Q: What are the two starting sequences?

A: The target is a nitroreductase domain-containing protein from Coriobacteriia: MKTNETIKTILARRSVRSFTDEPIAREDLEAIVACGPWAPSGMNRQEWTFTVVPDRKRIAVLAGVIGEVLGREGYDMYCPAAIVIVSHVKESPWGKQDDSCAMENMMLAATSLGIGSVWINQLEGICDNARIRAQLDAFGIPEDHEVHGLAALGYAADDLRVPVRKDVIRWVE

The binder is an antibody Fv: VH: QVQLVQSGAEVKKPGSSVKVSCKASGGIDFNYYLSWVRQAPGQGLEWMGGIPRLNGPANYAQKFQGRVTITADESTSTAYMELSSLRSEDTAVYYCARSRGLNRTRLAIWGQGTMVTVSS VL: DIQMTQSPSTLSASVGDRVTITCRASRDVFNVLAWYQQKPGKAPKLLIYLASKLQSGVPSRFSGSGSGTEFTLTISSLQPDDFATYYCQQNNGRYPYTFGGGTKVEIK

Modelled complex:
């Protein structure tokens, strides 16, 4: 298979669910989040906002509120070093698609820097719960935005192996 | 099981260079970190540098910056460490060591070591 | 560079003794610290990673603790196989990785 640094990065990305205590350097977080807005968006509307939370204590507070709202005791979002919340104008016709492309850009950027990531989906559908909304407002996320996902980021604490992939590629001859 | 097999011992003159190889056998792991560590006779361990397997420049200890080059050839599963401008103080056993994943503090797999002797 | 100060440099002990080795970093290394054992003529062997996690196949008499700048390796009851030299290593990603100077554990 033809390969280069970009293809290697795409093939190397894994969902990392265990992190060391090492913080991510500010310049690395800046590089990761900078990649998000360069994703394509529907009609180039770019109706998203990217919010970086590099403080573990604030992440733990958010995770605690999510856990209470969802009834998940001990929910900790895997204790990452940082998160990037992708928020989007409510009722956008391409909000999920746009944010998914932005999320993948950032996760690939993290992989290229040796930083692990995982998609956190637990905010989907609960952004207007009063307690959740208070947390999002405290981060400065616009009142008219919702969250379809966030990236949890950190240095991997566990070994990860090559997953088995299903044979799903067909060629039309 | 992954094994690291290093090239054989070398005797070098001051001012020359040496290139030590480290070949991995066994399973392939796309996400690993590799380090080169040396040990002078009767001395402690000294980290020289390392590479992330993916998309990153080699990182070197300041002491060796400008004299050491660490590279990898994925097609042969072989890493290399080249040290130039050799001095008698570079006489040491040189080890390659590898993680099984991205956890840089978990160098569980070590080569057998390569003795490099620098003498006139 | 981060200096790793390991103490003691040499330790005399008897089988059955509790042995404690310390490692101090000149700046914060969080929990990214490992402990290695080395016997003469052999490559180092990983004992502890992430300050306190026991490597597979390492006896439970070995334990690690600490975070930030202060770390310890403890052998709860020294065995004949444990007479060796021990090294800590920090892996803070912003700095070159460094080893401590080593602690030789000798038979008393």
């Amino acid at each position: 298979m033809k390969t280069n640094e970009t293809i290697k990065t795409i093939l190397a990305r894994r969902s990392v669910r265990s992190f060391t205590d090492e913080p991510i350097a500010r310049e690395d977080l800046e590089a990761i989040v900078a990649c998000g807005p360069w994703a394509p968006s529907g009609m180039n509307r770019q109706e998203w906002t990217f919010t970086v939370v590099p403080d573990r204590k604030r992440i733990a507070v958010l995770a605690g509120v999510i856990g209470e709202v969802l009834g998940r005791e001990g929910y900790d979002m895997y204790c990452p070093a940082a998160i990037v919340i992708v928020s989007h104008v409510k009722e956008s016709p391409w909000g999920k698609q746009d944010d998914s492309c932005a999320m993948e850009n950032m996760m690939l950027a993290a992989t290229s820097l040796g930083i692990g990531s995982v998609w956190i989906n637990q905010l989907e559908g609960i952004c207007d719960n009063a307690r959740i909304r208070a947390q999002l407002d405290a981060f400065g996320i616009p009142e008219d935005h919702e969250v379809h996902g966030l990236a949890a980021l950190g240095y991997a604490a566990d070994d990860l192996r090559v997953p088995v992939r299903k044979d799903v590629i067909r060629w039309v001859e | 099981q992954v094994q690291l097999v290093q090239s054989g011992a070398e005797v070098k003159k001051p001012g020359s260079s040496v290139k030590v190889s480290c070949k991995a056998s066994g399973g392939i792991d796309f996400n690993y970190y590799l380090s080169w560590v040396r040990q002078a006779p009767g001395q402690g361990l000294e980290w020289m540098g390392g590479i992330p397997r993916l998309n990153g420049p080699a990182n070197y200890a300041q002491k060796f910056q400008g004299r050491v080059t660490i590279t990898a050839d994925e097609s042969t599963s072989t890493a290399y460490m080249e040290l130039s401008s050799l001095r008698s103080e570079d006489t040491a056993v040189y080890y390659c060591a590898r993680s099984r994943g991205l956890n840089r503090t978990r160098l569980a797999i070590w080569g057998q070591g390569t003795m490099v002797t620098v003498s006139s | 560079d981060i200096q790793m100060t390991q103490s003691p440099s040499t330790l005399s002990a008897s089988v059955g003794d509790r042995v404690t080795i310390t490692c101090r970093a000149s700046r914060d290394v969080f929990n990214v610290l490992a402990w290695y054992q080395q016997k003469p003529g052999k490559a180092p062997k990983l004992l502890i990673y992430l300050a306190s996690k026991l490597q597979s196949g390492v006896p439970s008499r070995f334990s690690g603790s600490g975070s930030g700048t202060e770390f310890t390796l403890t052998i709860s009851s020294l065995q004949p196989d444990d007479f060796a030299t021990y090294y800590c290593q920090q892996n803070n990603g912003r700095y070159p990785y460094t080893f401590g100077g080593g602690t030789k554990v000798e038979i008393k």

Q: Where is the site?

A: It spans helical residues, including Lys8 and Ala12, and two acidic loop stretches, Thr20 to Pro23 and Tyr155 to Asp159. Target residues have no prefix, while H: and L: mark the antibody's heavy and light chains, each numbered sequentially. However believable, all structures and binding effects here are computed, not measured. Each round mutates the template, the best design so far.

Q: What does H:asparagine 103 to leucine do?

A: Predicted binding is reduced. This CDR-H3 asparagine hydrogen-bonds to the Ala157 backbone, which a leucine side chain cannot do, and the mutant has no reliable placement.

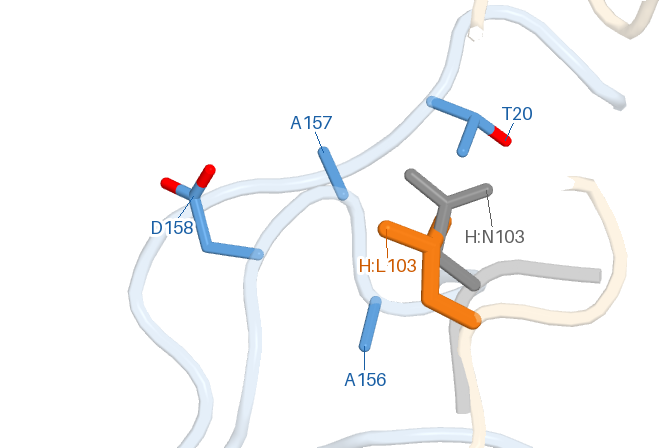
H:asparagine 103 to leucine near Ala157 and Asp158, with the old side chain gray, the new orange and target residues blue. These views use one predicted model apiece and draw its polar contacts as dashes; the text goes by what most predictions agree on, which may be fewer bonds.

Q: And L:leucine 50 to glycine?

A: The modelled interaction gets much weaker. The CDR-L2 leucine rests against Thr20 and Ala157, linking both loops. Glycine presumably leaves a gap, though the resulting complex is too uncertain to show it.

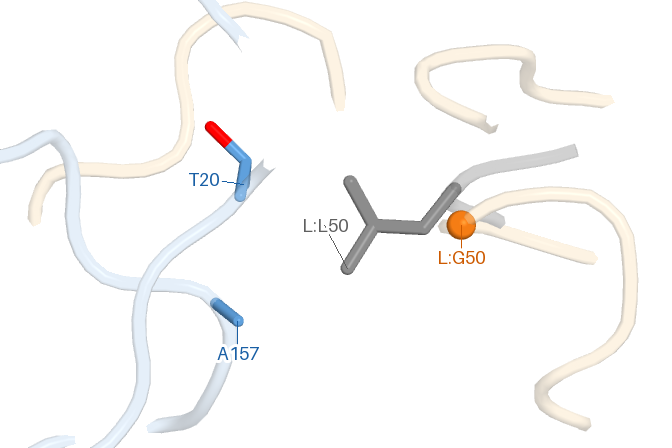
L:leucine 50 to glycine, with Thr20 and Ala157.

Q: How does H:arginine 104 to leucine fare?

A: It ranks far lower, with no dependable binding geometry. In CDR-H3, the arginine forms a salt bridge with Glu22 and lies against Tyr155. Losing its charge and reach may both matter.

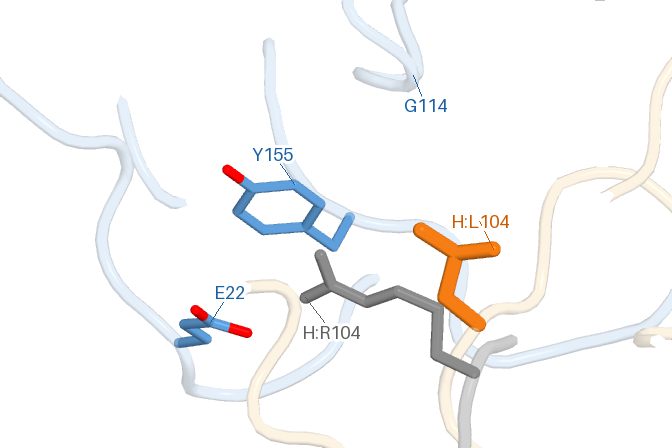
H:arginine 104 to leucine, with Glu22 and Tyr155.

Q: What about H:leucine 54 to aspartate with L:glycine 93 to arginine?

A: The pair is predicted to impair binding severely. H:Leu54 in CDR-H2 packs against Lys8 and Ala12, and the L:Gly93 backbone in CDR-L3 hydrogen-bonds to Glu22. Lost hydrophobic contact or added bulk could be responsible, but no trustworthy structure emerges, and neither mutation is isolated.

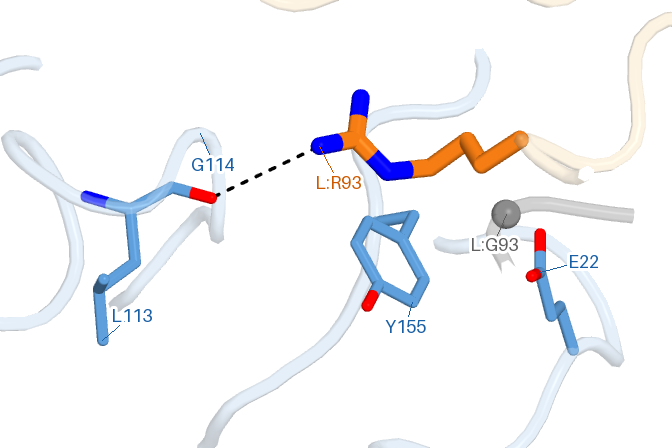
L:glycine 93 to arginine, with Glu22 and Tyr155.

Q: And H:asparagine 55 to glycine with L:phenylalanine 30 to leucine?

A: Together they are far inferior by the score. H:Asn55 in CDR-H2 hydrogen-bonds to Thr9 and touches Glu5 and Ser112, while L:Phe30 in CDR-L1 covers Asp21, Glu22 and Pro23. Both side chains shrink and the arrangement becomes uncertain, so either could be the cause.

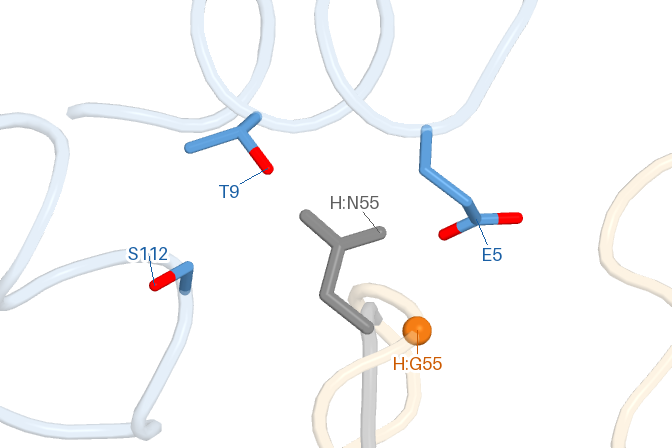
H:asparagine 55 to glycine, with Glu5, Thr9 and Ser112.

Q: What comes of H:arginine 100 to glutamine?

A: Predicted binding is sharply reduced. This CDR-H3 arginine lies against Asp159, where positive charge seems fitting, but the mutant's placement is too doubtful to confirm that explanation.

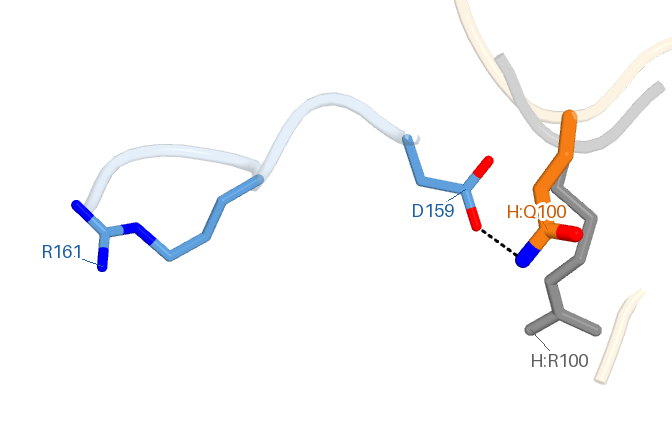
H:arginine 100 to glutamine, with Asp159 and Arg161.

Q: And L:asparagine 92 to histidine?

A: It ranks higher and becomes the template. Either residue at this CDR-L3 position only grazes Glu22. The benefit may be indirect, since L:Val32 gains contact with Glu22 and H:Arg106 gains packing against Asp159.

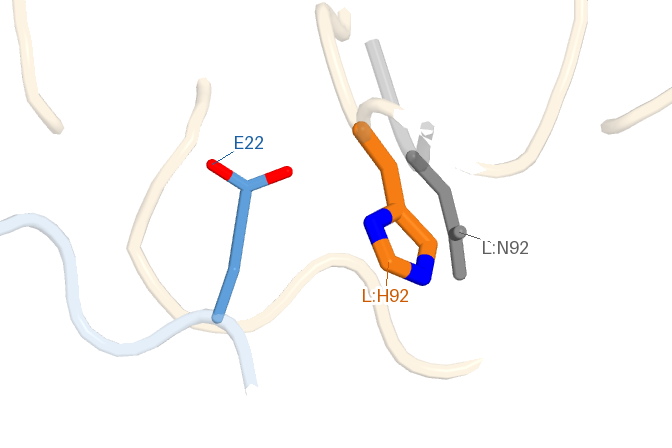
L:asparagine 92 to histidine, beside Glu22.

Q: What does H:arginine 100 to glycine do?

A: Predicted binding is essentially unchanged, so the template stays. Glycine gives up the Asp159 contact, and the salt bridge from H:Arg104 to Glu22 disappears. Perhaps in compensation, H:Asn103 trades its Ala157 hydrogen bond for bonds to Asp159 and the Asp158 backbone. Charge at H:100 is thus dispensable on this template, and the contacts leave glutamine's earlier result unexplained.

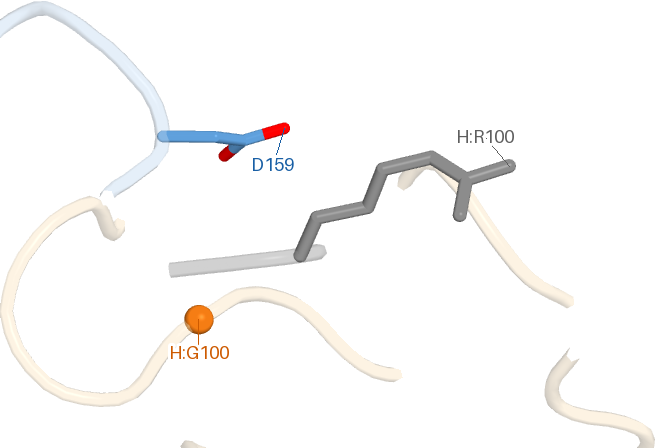
H:arginine 100 to glycine, beside Asp159.

Q: And L:phenylalanine 30 to methionine?

A: The modelled interaction gets far weaker, and no convincing complex forms. The flat ring probably fits over Asp21, Glu22 and Pro23 in a way that a flexible chain cannot.

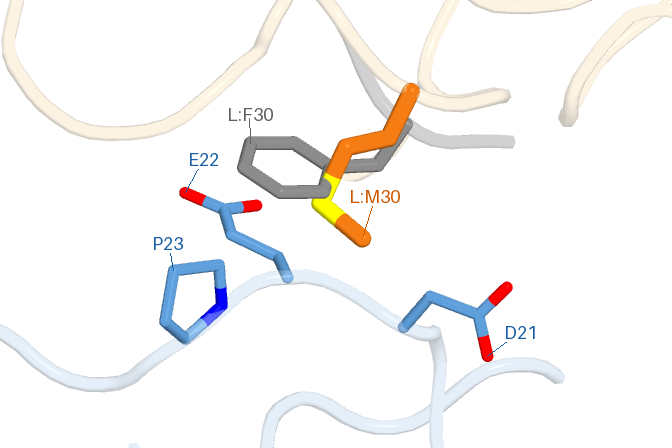
L:phenylalanine 30 to methionine, with Asp21, Glu22 and Pro23.

Q: How about L:glycine 93 to serine?

A: Predicted binding is improved, and serine is carried forward. It keeps the backbone hydrogen bond to Glu22, adds another and packs against Tyr155, suggesting that a small hydroxyl suits this spot. Elsewhere, H:Arg106 bonds to the Ala157 backbone and L:Arg94 regains a salt bridge with Glu27, though H:Arg104 loses its bridge to Glu22.

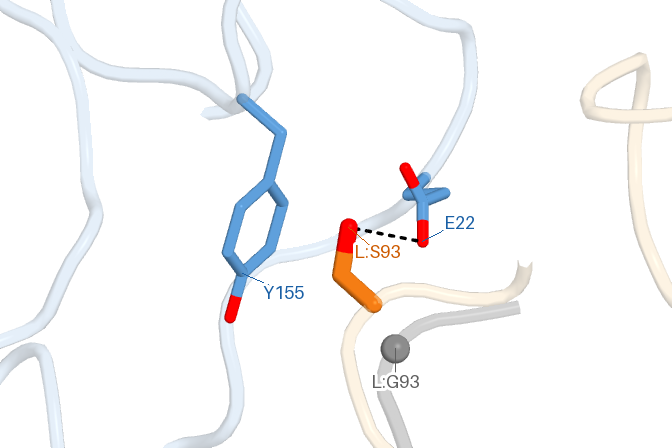
L:glycine 93 to serine, with Glu22 and Tyr155.

Q: And H:glycine 101 to isoleucine?

A: It ranks about level and is not kept. In CDR-H3, glycine skims Asp159, whereas isoleucine skims Thr111 and Gly114. H:Leu102 gains a backbone hydrogen bond with Ala156, but H:Asn103 and H:Arg106 lose contact with Ala157, so gains and losses seem to cancel.

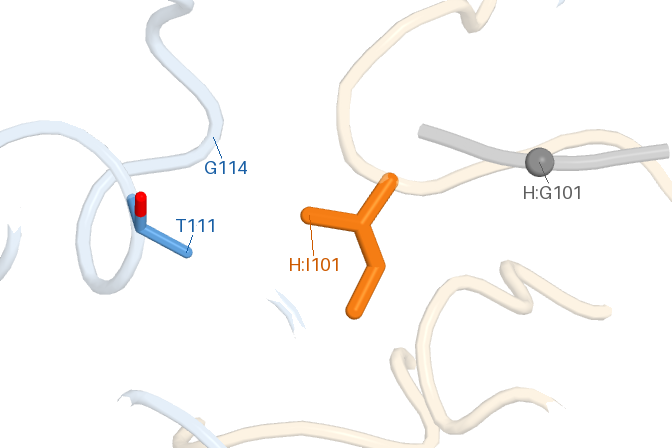
H:glycine 101 to isoleucine near Thr111 and Gly114, with the old binder overlaid on the new pose.

Q: What about H:asparagine 31 to glutamate with H:arginine 106 to lysine?

A: The pair is superior by the score, and both enter the template. In CDR-H1, glutamate gives up asparagine's hydrogen bond to the Ala12 backbone and scarcely touches that residue, while neighboring H:Phe30 gains contact with Leu11. In CDR-H3, lysine keeps the Asp159 salt bridge but loses the Ala157 bond. The new hydrophobic packing may help, but neither mutation can be credited alone.

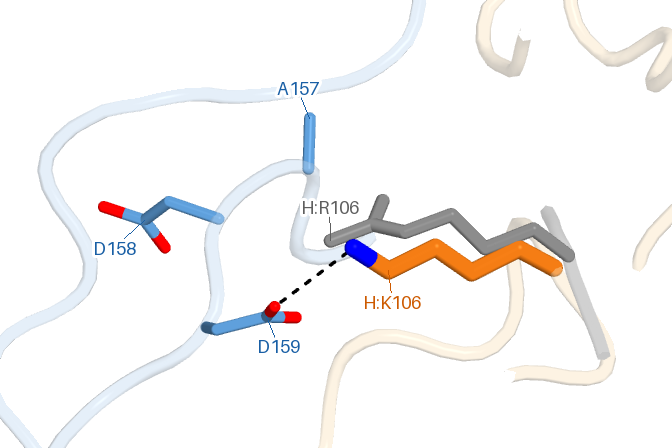
H:arginine 106 to lysine, with Ala157 and Asp159.

Q: And H:asparagine 103 to leucine with L:phenylalanine 30 to tyrosine?

A: These are predicted to impair binding. Leucine still packs against Ala157 and Asp158 and touches Asp159, but loses asparagine's hydrogen bond to the latter. Tyrosine preserves the ring's contacts. H:Glu31 gains a salt bridge with Arg14, evidently not enough to compensate.

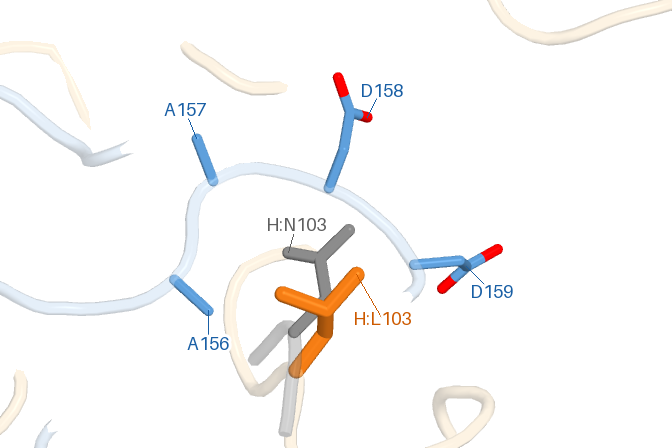
H:asparagine 103 to leucine in the double mutant, with Ala157, Asp158 and Asp159.

Q: What does H:asparagine 103 to leucine do alone on this template?

A: It ranks lower. Again the Asp159 hydrogen bond disappears, and H:Phe30 loses contact with Ala12. Leucine suffices for a decline, probably because this position needs a polar group, so tyrosine's effect remains unsettled.

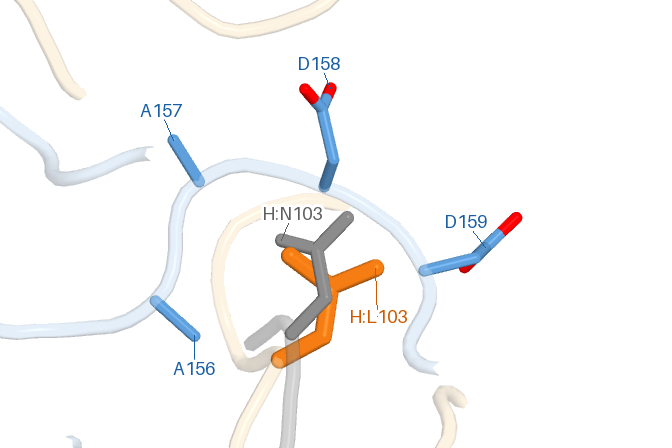
H:asparagine 103 to leucine alone, with Ala157, Asp158 and Asp159.

Q: Which design is best overall?

A: The one carrying L:His92, L:Ser93, H:Glu31 and H:Lys106, which ranks far higher than the start and has a confidently modelled interface: VH: QVQLVQSGAEVKKPGSSVKVSCKASGGIDFEYYLSWVRQAPGQGLEWMGGIPRLNGPANYAQKFQGRVTITADESTSTAYMELSSLRSEDTAVYYCARSRGLNRTKLAIWGQGTMVTVSS VL: DIQMTQSPSTLSASVGDRVTITCRASRDVFNVLAWYQQKPGKAPKLLIYLASKLQSGVPSRFSGSGSGTEFTLTISSLQPDDFATYYCQQNHSRYPYTFGGGTKVEIK

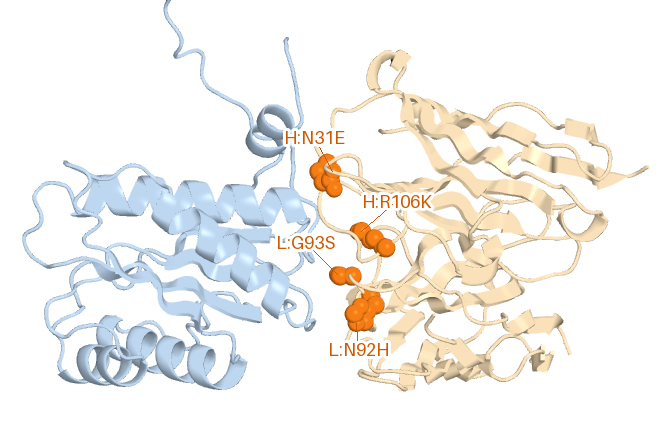
The final complex, with the target pale blue, the binder pale orange and mutated side chains as orange spheres.

Q: What does this target want from a binder?

A: The predictions favor an aromatic ring at L:30 over Asp21 to Pro23, a hydrophobic side chain at L:50 between Thr20 and Ala157, and a small hydrogen-bond donor at L:93 for Glu22, with histidine beside it at L:92. Asp159 suits a polar partner at H:103 and a positive charge at H:106.

Other contacts are not tested individually: L:Arg94 pairs with Glu27 and Asp28, framework H:Glu74 pairs with Lys8, and H:Phe30, H:Leu54 and H:Asn55 hold the helical side.

The predictions argue against methionine at L:30, glycine at L:50, glutamine at H:100, and leucine at H:103 or H:104, even though the H:Arg104 salt bridge is absent from the best design.